Engineer: A glutamine sits at the centre of this site, on a helix of a catalase immune-responsive domain-containing protein from Verrucomicrobiota.

The target sequence, possibly a single domain, is: MSGCGEEKYTGPESVSPGEVNTVMNESFADASEDVKKVVQDMLVSYSKSDFTKASAIVQALLTRKDITDSQRQMASRCLMTVNDEMQRAIAEKGDRKAEQYLRHLNATK

The starting minibinder, 70 residues long, is: SEELFRAYQAFEIYFVWYATHPDNERAIRMLERAKARLKKYFEKYKDGLSDEMYDLITTFMKDVEDWVNN

The predicted pose of the binder on its target:
Amino acid sequence: MSGCGEEKYTGPESVSPGEVNTVMNESFADASEDVKKVVQDMLVSYSKSDFTKASAIVQALLTRKDITDSQRQMASRCLMTVNDEMQRAIAEKGDRKAEQYLRHLNATK
Amino acid sequence: SEELFRAYQAFEIYFVWYATHPDNERAIRMLERAKARLKKYFEKYKDGLSDEMYDLITTFMKDVEDWVNN
């Protein structure tokens, strides 16, 4: 029985922050060495709470032509999580790095 | 701003839809609308962006355009 291809829009569902490492490693297990290196760079940045850098790396993954549709979908789900973490770190968390960064942005005017 | 961030997120979402369903004409149209909205809010708010956020948004818009045109 063939699966019916869904042609309608389905927005990504974010993953929990604690699952990002696991799901990215699992989804990209079969990827090329170059792609896996990009994934590891993203996960390193994520583990250090460098969410702006992690976001940039995931965006680079999203636009690659050498990943599968399933890998792109998981990267998109993780990007939603990373972007939420970035916004939360800036807006409410007492994360000194995010708060100092925001203050420097405001001070440059 | 929240408007710019929401427009940016919508653009990412519609790009993934287009990339996974490239034959879907509705996905193409929605991506173009999301791009136009993102450009509008980017121009409105770009002076308040960090260099990192500026580069994040502009690089993604360029990469998506290259994808669509290839």

Analyst: That glutamine is the target's Q59, which hydrogen bonds to Y8 on the binder's first helix and to the backbone of L56 on its third. All structures and binding effects here are predicted by a model, and none is an experimental result.

Engineer: Trial 1 swaps E to K at position 12, where the binder's first helix rests on the target's L79. What happens?

Analyst: It is a large predicted loss. The binder no longer has a reliable placement, so contacts cannot explain it, though a long, positive side chain may be unwelcome here. The starting design remains the current lead.

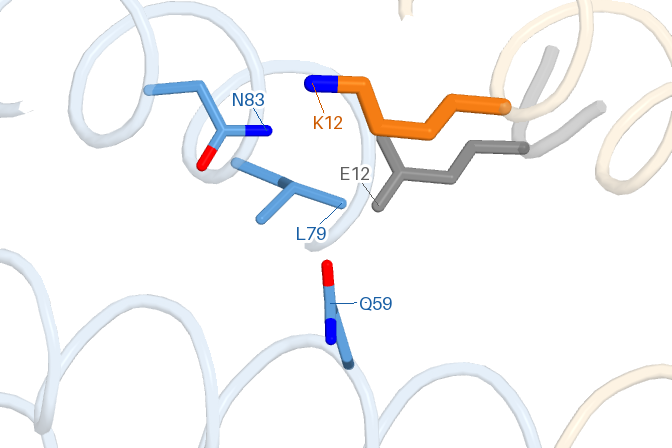
E to K at position 12, with the old side chain gray, the new one orange, and target residues Q59, L79 and N83 blue. The close-ups each come from a single predicted structure, whose polar contacts are dashed; only those that persist from model to model count as bonds in the text.

Engineer: Trial 2 is F to L at position 15. That first-helix ring lies against the target's L62 and T63.

Analyst: A large predicted loss follows. Leucine only grazes the target's Q59 and T63, and the binder shifts, with its V16 leaving the target's L62. The smaller side chain probably cannot fill the ring's space.

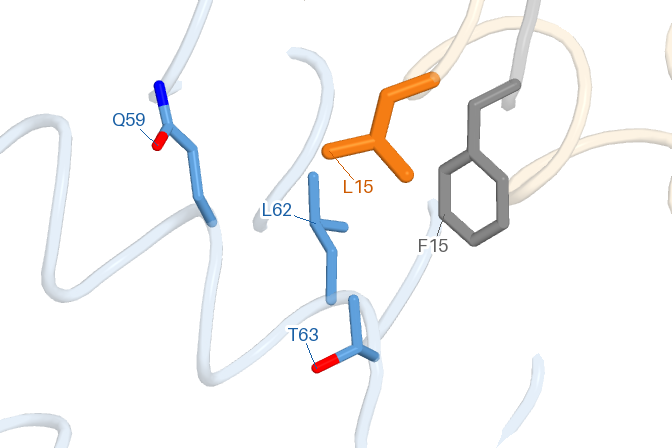
F to L at position 15, with target residues Q59, L62 and T63.

Engineer: Trial 3 swaps S to D at position 50, a binder loop residue with no lasting target contact.

Analyst: The prediction is essentially unchanged. Aspartate forms no lasting contact either, which may be why the charge is tolerated. The swap is not kept.

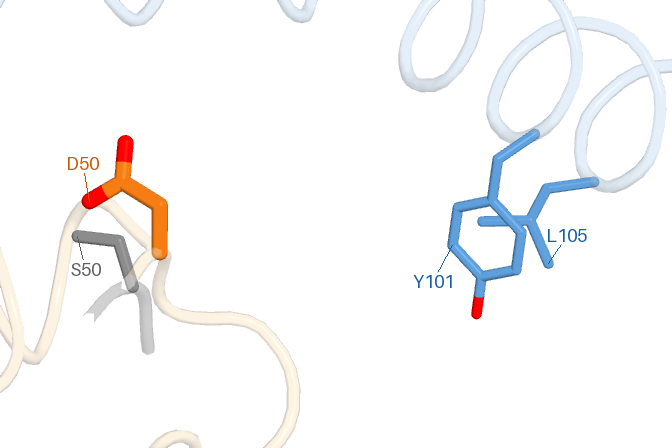
S to D at position 50, with target residues Y101 and L105.

Engineer: Trial 4 pairs H to N at position 21 with W to Y at position 67. The loop histidine has no regular partner, while the third-helix tryptophan touches the target's T63, R64, K65 and R72.

Analyst: Together they give a predicted gain and become the current lead. Y67 stays against the target's T63, K65 and R72 and adds a backbone hydrogen bond with K65, while the binder's N21 remains unengaged. The smaller ring may settle better, but neither swap can be credited alone.

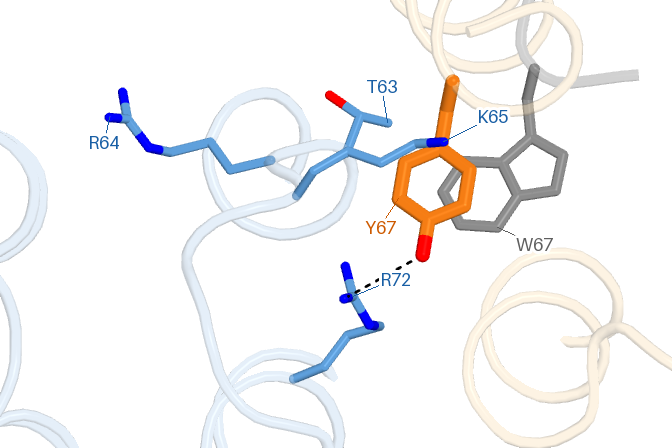
W to Y at position 67, with target residues T63, R64, K65 and R72.

Engineer: What about trial 5, V to Q at position 64? This third-helix valine just brushes the target's T63.

Analyst: The predicted loss is large. Glutamine finds no stable partner, and the binder's F15 and Y67 lose the target's L62 and R72, respectively. Valine may brace those rings in a way a longer, polar residue cannot.

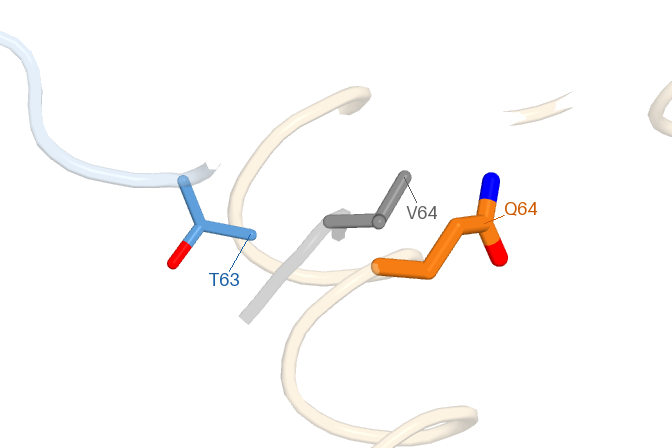
V to Q at position 64, with target residue T63.

Engineer: Trial 6 combines E to M at position 2, off the interface, with R to E at position 26. That second-helix arginine forms a salt bridge with the target's E6.

Analyst: This pair brings a large predicted loss. The methionine stays off the target, while the new glutamate puts negative charge beside E6. Trading attraction for repulsion is the likely cause, although the swaps are not separated.

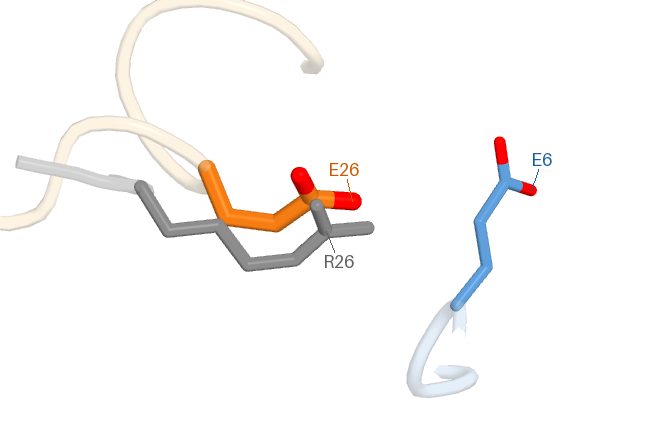
R to E at position 26, with target residue E6.

Engineer: Trial 7 is L to F at position 31, on the second helix, with no persistent target contact.

Analyst: It yields a predicted gain and joins the current lead. Phenylalanine also stays off the target, though the binder's V16 now touches the target's Q73. The contacts do not really explain the gain; altered packing within the binder is one possibility.

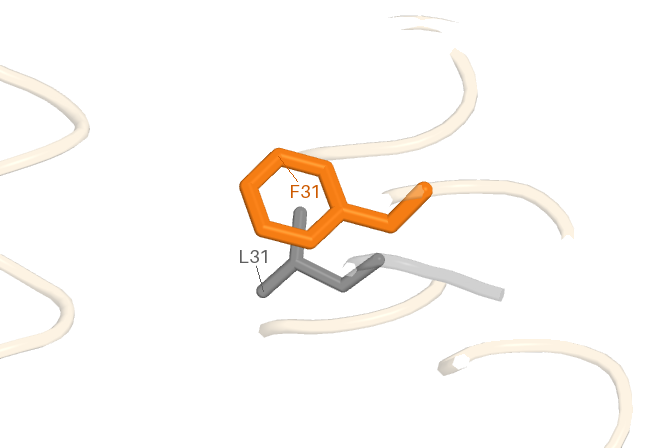
L to F at position 31, with no target residue near enough to draw.

Engineer: Trial 8 changes the third helix, M to S at position 53 and F to E at position 60. The methionine touches the target's M86, and the ring covers its Q59 and T63.

Analyst: The result is a large predicted loss. Serine merely skims the target's L105, glutamate retains only Q59, and the binder's L56 slips off the target's S55 and M86. Removing hydrophobic bulk probably loosens this helix's fit, with either swap potentially responsible.

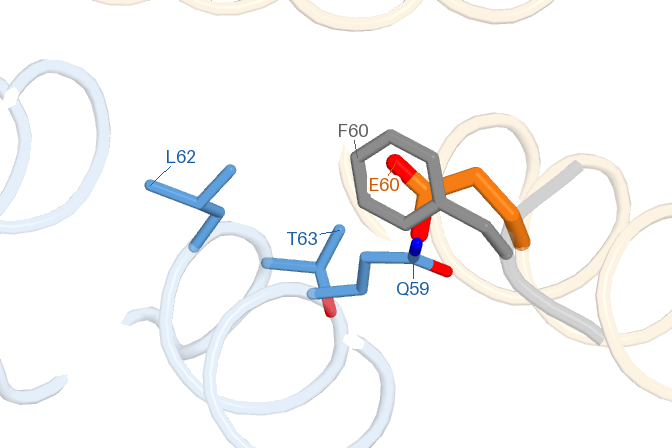
F to E at position 60, with target residues Q59, L62 and T63.

Engineer: Trial 9 swaps E to Q at position 12. In the current lead, this glutamate touches the target's L62 and L79 and hydrogen bonds to its S76.

Analyst: That is a predicted gain, and it is carried forward. Glutamine hydrogen bonds to the target's Q59 and N83 while staying on L79, and the binder's Q9 picks up the target's M80. Given the lysine result too, this partly hydrophobic spot seems to prefer a neutral side chain that both donates and accepts hydrogen bonds.

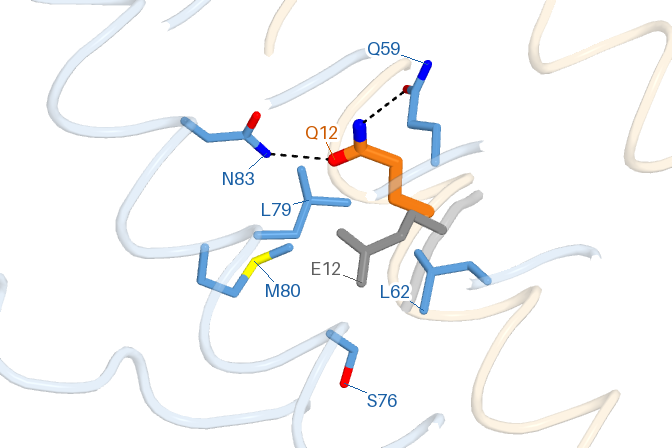
E to Q at position 12, with target residues Q59, L62, S76, L79, M80 and N83.

Engineer: Trial 10 is Q to V at position 9, the first-helix residue now resting on the target's M80.

Analyst: Predicted binding holds about level, so the current lead stands. Valine also touches M80, suggesting that this contact needs no amide. The binder's N70 adds a backbone hydrogen bond with the target's K65, without evident benefit.

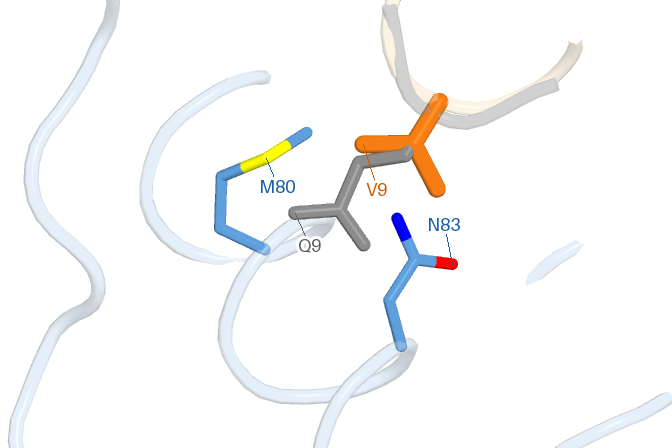
Q to V at position 9, with target residues M80 and N83.

Engineer: Trial 11 takes W to R at position 17 and D to S at position 63. The first-helix tryptophan leans on the target's Y9, and the third-helix aspartate on its T63.

Analyst: There is no appreciable predicted change, and neither is kept. Arginine hydrogen bonds to the backbone of the target's T10, serine retains T63, and the binder's T20 leaves the target's D69. The new bond may offset the lost packing.

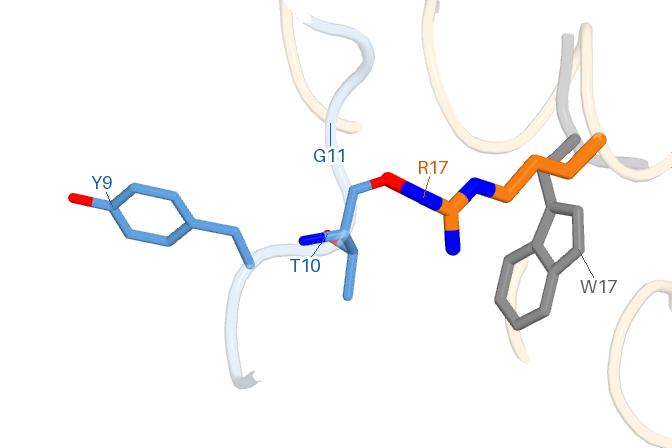
W to R at position 17, with target residues Y9, T10 and G11.

Engineer: Trial 12 swaps F to N at position 15, the ring against the target's L62 and T63.

Analyst: A large predicted loss results, with no dependable bound arrangement. Since both leucine and asparagine fall short, this position appears to need a broad hydrophobic ring.

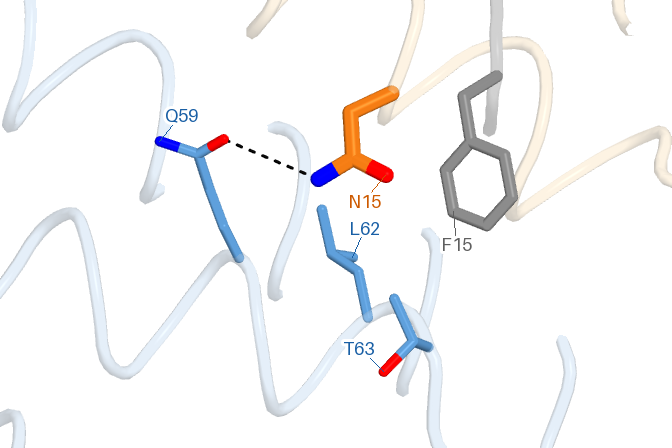
F to N at position 15, with target residues Q59, L62 and T63.

Engineer: How does trial 13 fare, Y to I at position 41? This second-helix tyrosine has no sustained target contact.

Analyst: It is a predicted tie, and tyrosine stays. Isoleucine is also off the interface. Elsewhere, the binder's R26 touches the target's E6 and its E52 nears the like-charged target D50, with no apparent net effect.

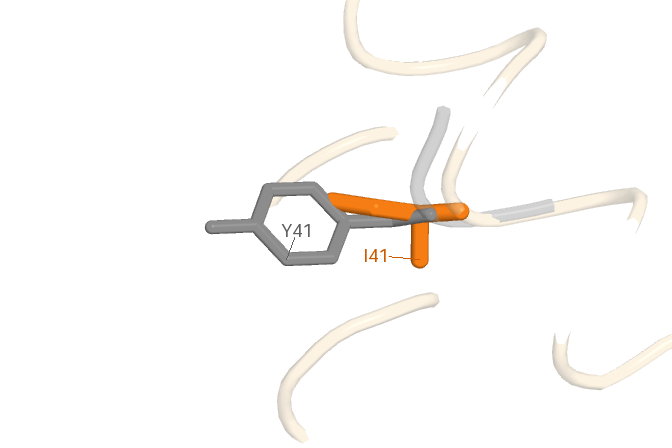
Y to I at position 41, with no target residue close enough to show.

Engineer: Trial 14 replaces the same unengaged tyrosine, Y to E at position 41.

Analyst: Again the prediction hardly moves, leaving the current lead in place. Glutamate does not engage the target, and the position seems tolerant of quite different chemistries.

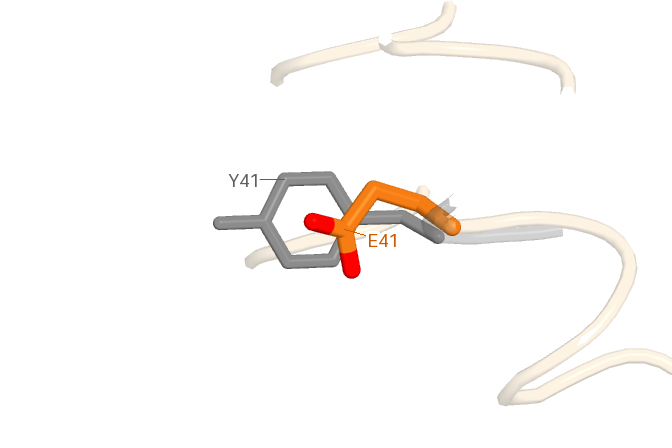
Y to E at position 41, with no target residue within drawing range.

Engineer: Trial 15 alters the first helix, I to V at position 13 and V to K at position 16. The isoleucine touches the target's Y9, P12 and M80, and the original valine its L62 and S76.

Analyst: They produce a large predicted loss. The binder's V13 no longer reaches the target's Y9, while lysine keeps L62 and S76 and hydrogen bonds to the target's Q73. Lost packing, a partly buried charge, or both could outweigh that bond.

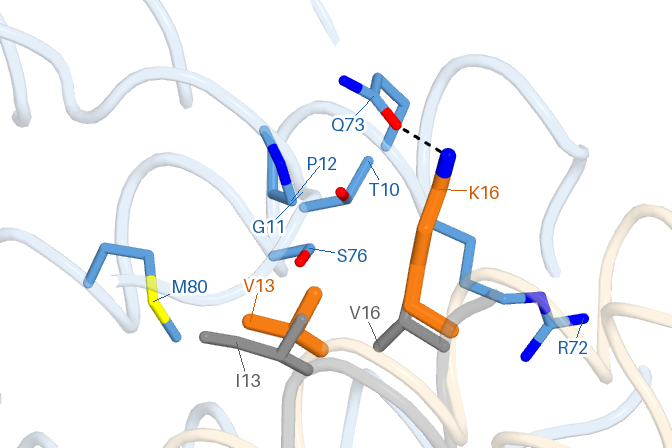
I to V at position 13 and V to K at position 16, with target residues including P12, Q73, S76 and M80.

Engineer: Trial 16 pairs F to Y at position 5 with N to S at position 70. The first-helix ring meets the target's N83, M86 and Q87, and the terminal asparagine lightly touches its K65.

Analyst: Neither a predicted gain nor a loss emerges, so both are set aside. Tyrosine keeps only Q87, while serine hydrogen bonds to K65. The effects may cancel, or both may be small.

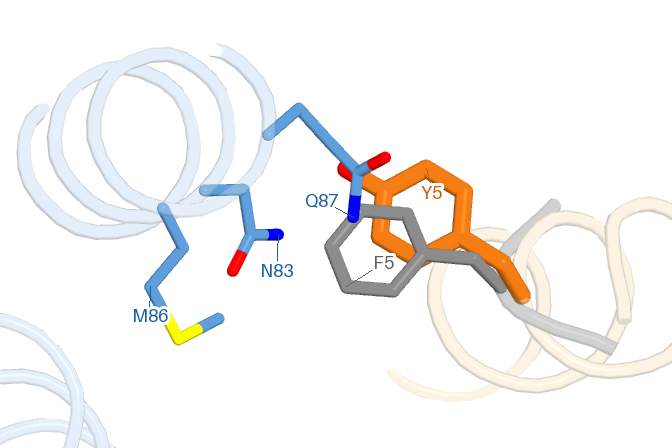
F to Y at position 5, with target residues N83, M86 and Q87.

Engineer: Which design comes out best overall?

Analyst: The one from trial 9, a large predicted gain over the start, with a confidently modelled interface. It carries E to Q at position 12, H to N at position 21, L to F at position 31 and W to Y at position 67.

Its sequence is: SEELFRAYQAFQIYFVWYATNPDNERAIRMFERAKARLKKYFEKYKDGLSDEMYDLITTFMKDVEDYVNN

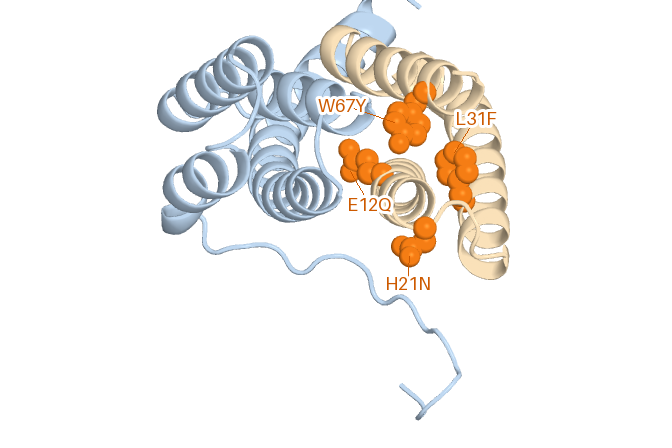
The whole final complex, with the target pale blue, the binder pale orange, and side chains that differ from the start as orange spheres.

Engineer: So what does this target want from a binder?

Analyst: The predictions favor neutral hydrogen bonding surrounded by hydrophobic packing. The binder's Y8, Q12 and L56 backbone all bond to the target's Q59, with an amide preferred to either charge at position 12. Phenylalanine at binder position 15 covers the target's L62 and T63, and valine at position 64 seems to support it.

Paired swaps give less certain support for hydrophobic residues at binder positions 13, 16, 53 and 60, and for arginine at 26 near the target's E6. The binder's Y67 and N21 are favored together, and its F31 apparently helps indirectly. Binder positions 9, 41 and 50 tolerate the swaps tried.

The predictions argue against lysine at 12, a smaller side chain at 15 and glutamine at 64. More tentatively, they disfavor charge at 16 or 60 and an acid facing the target's E6.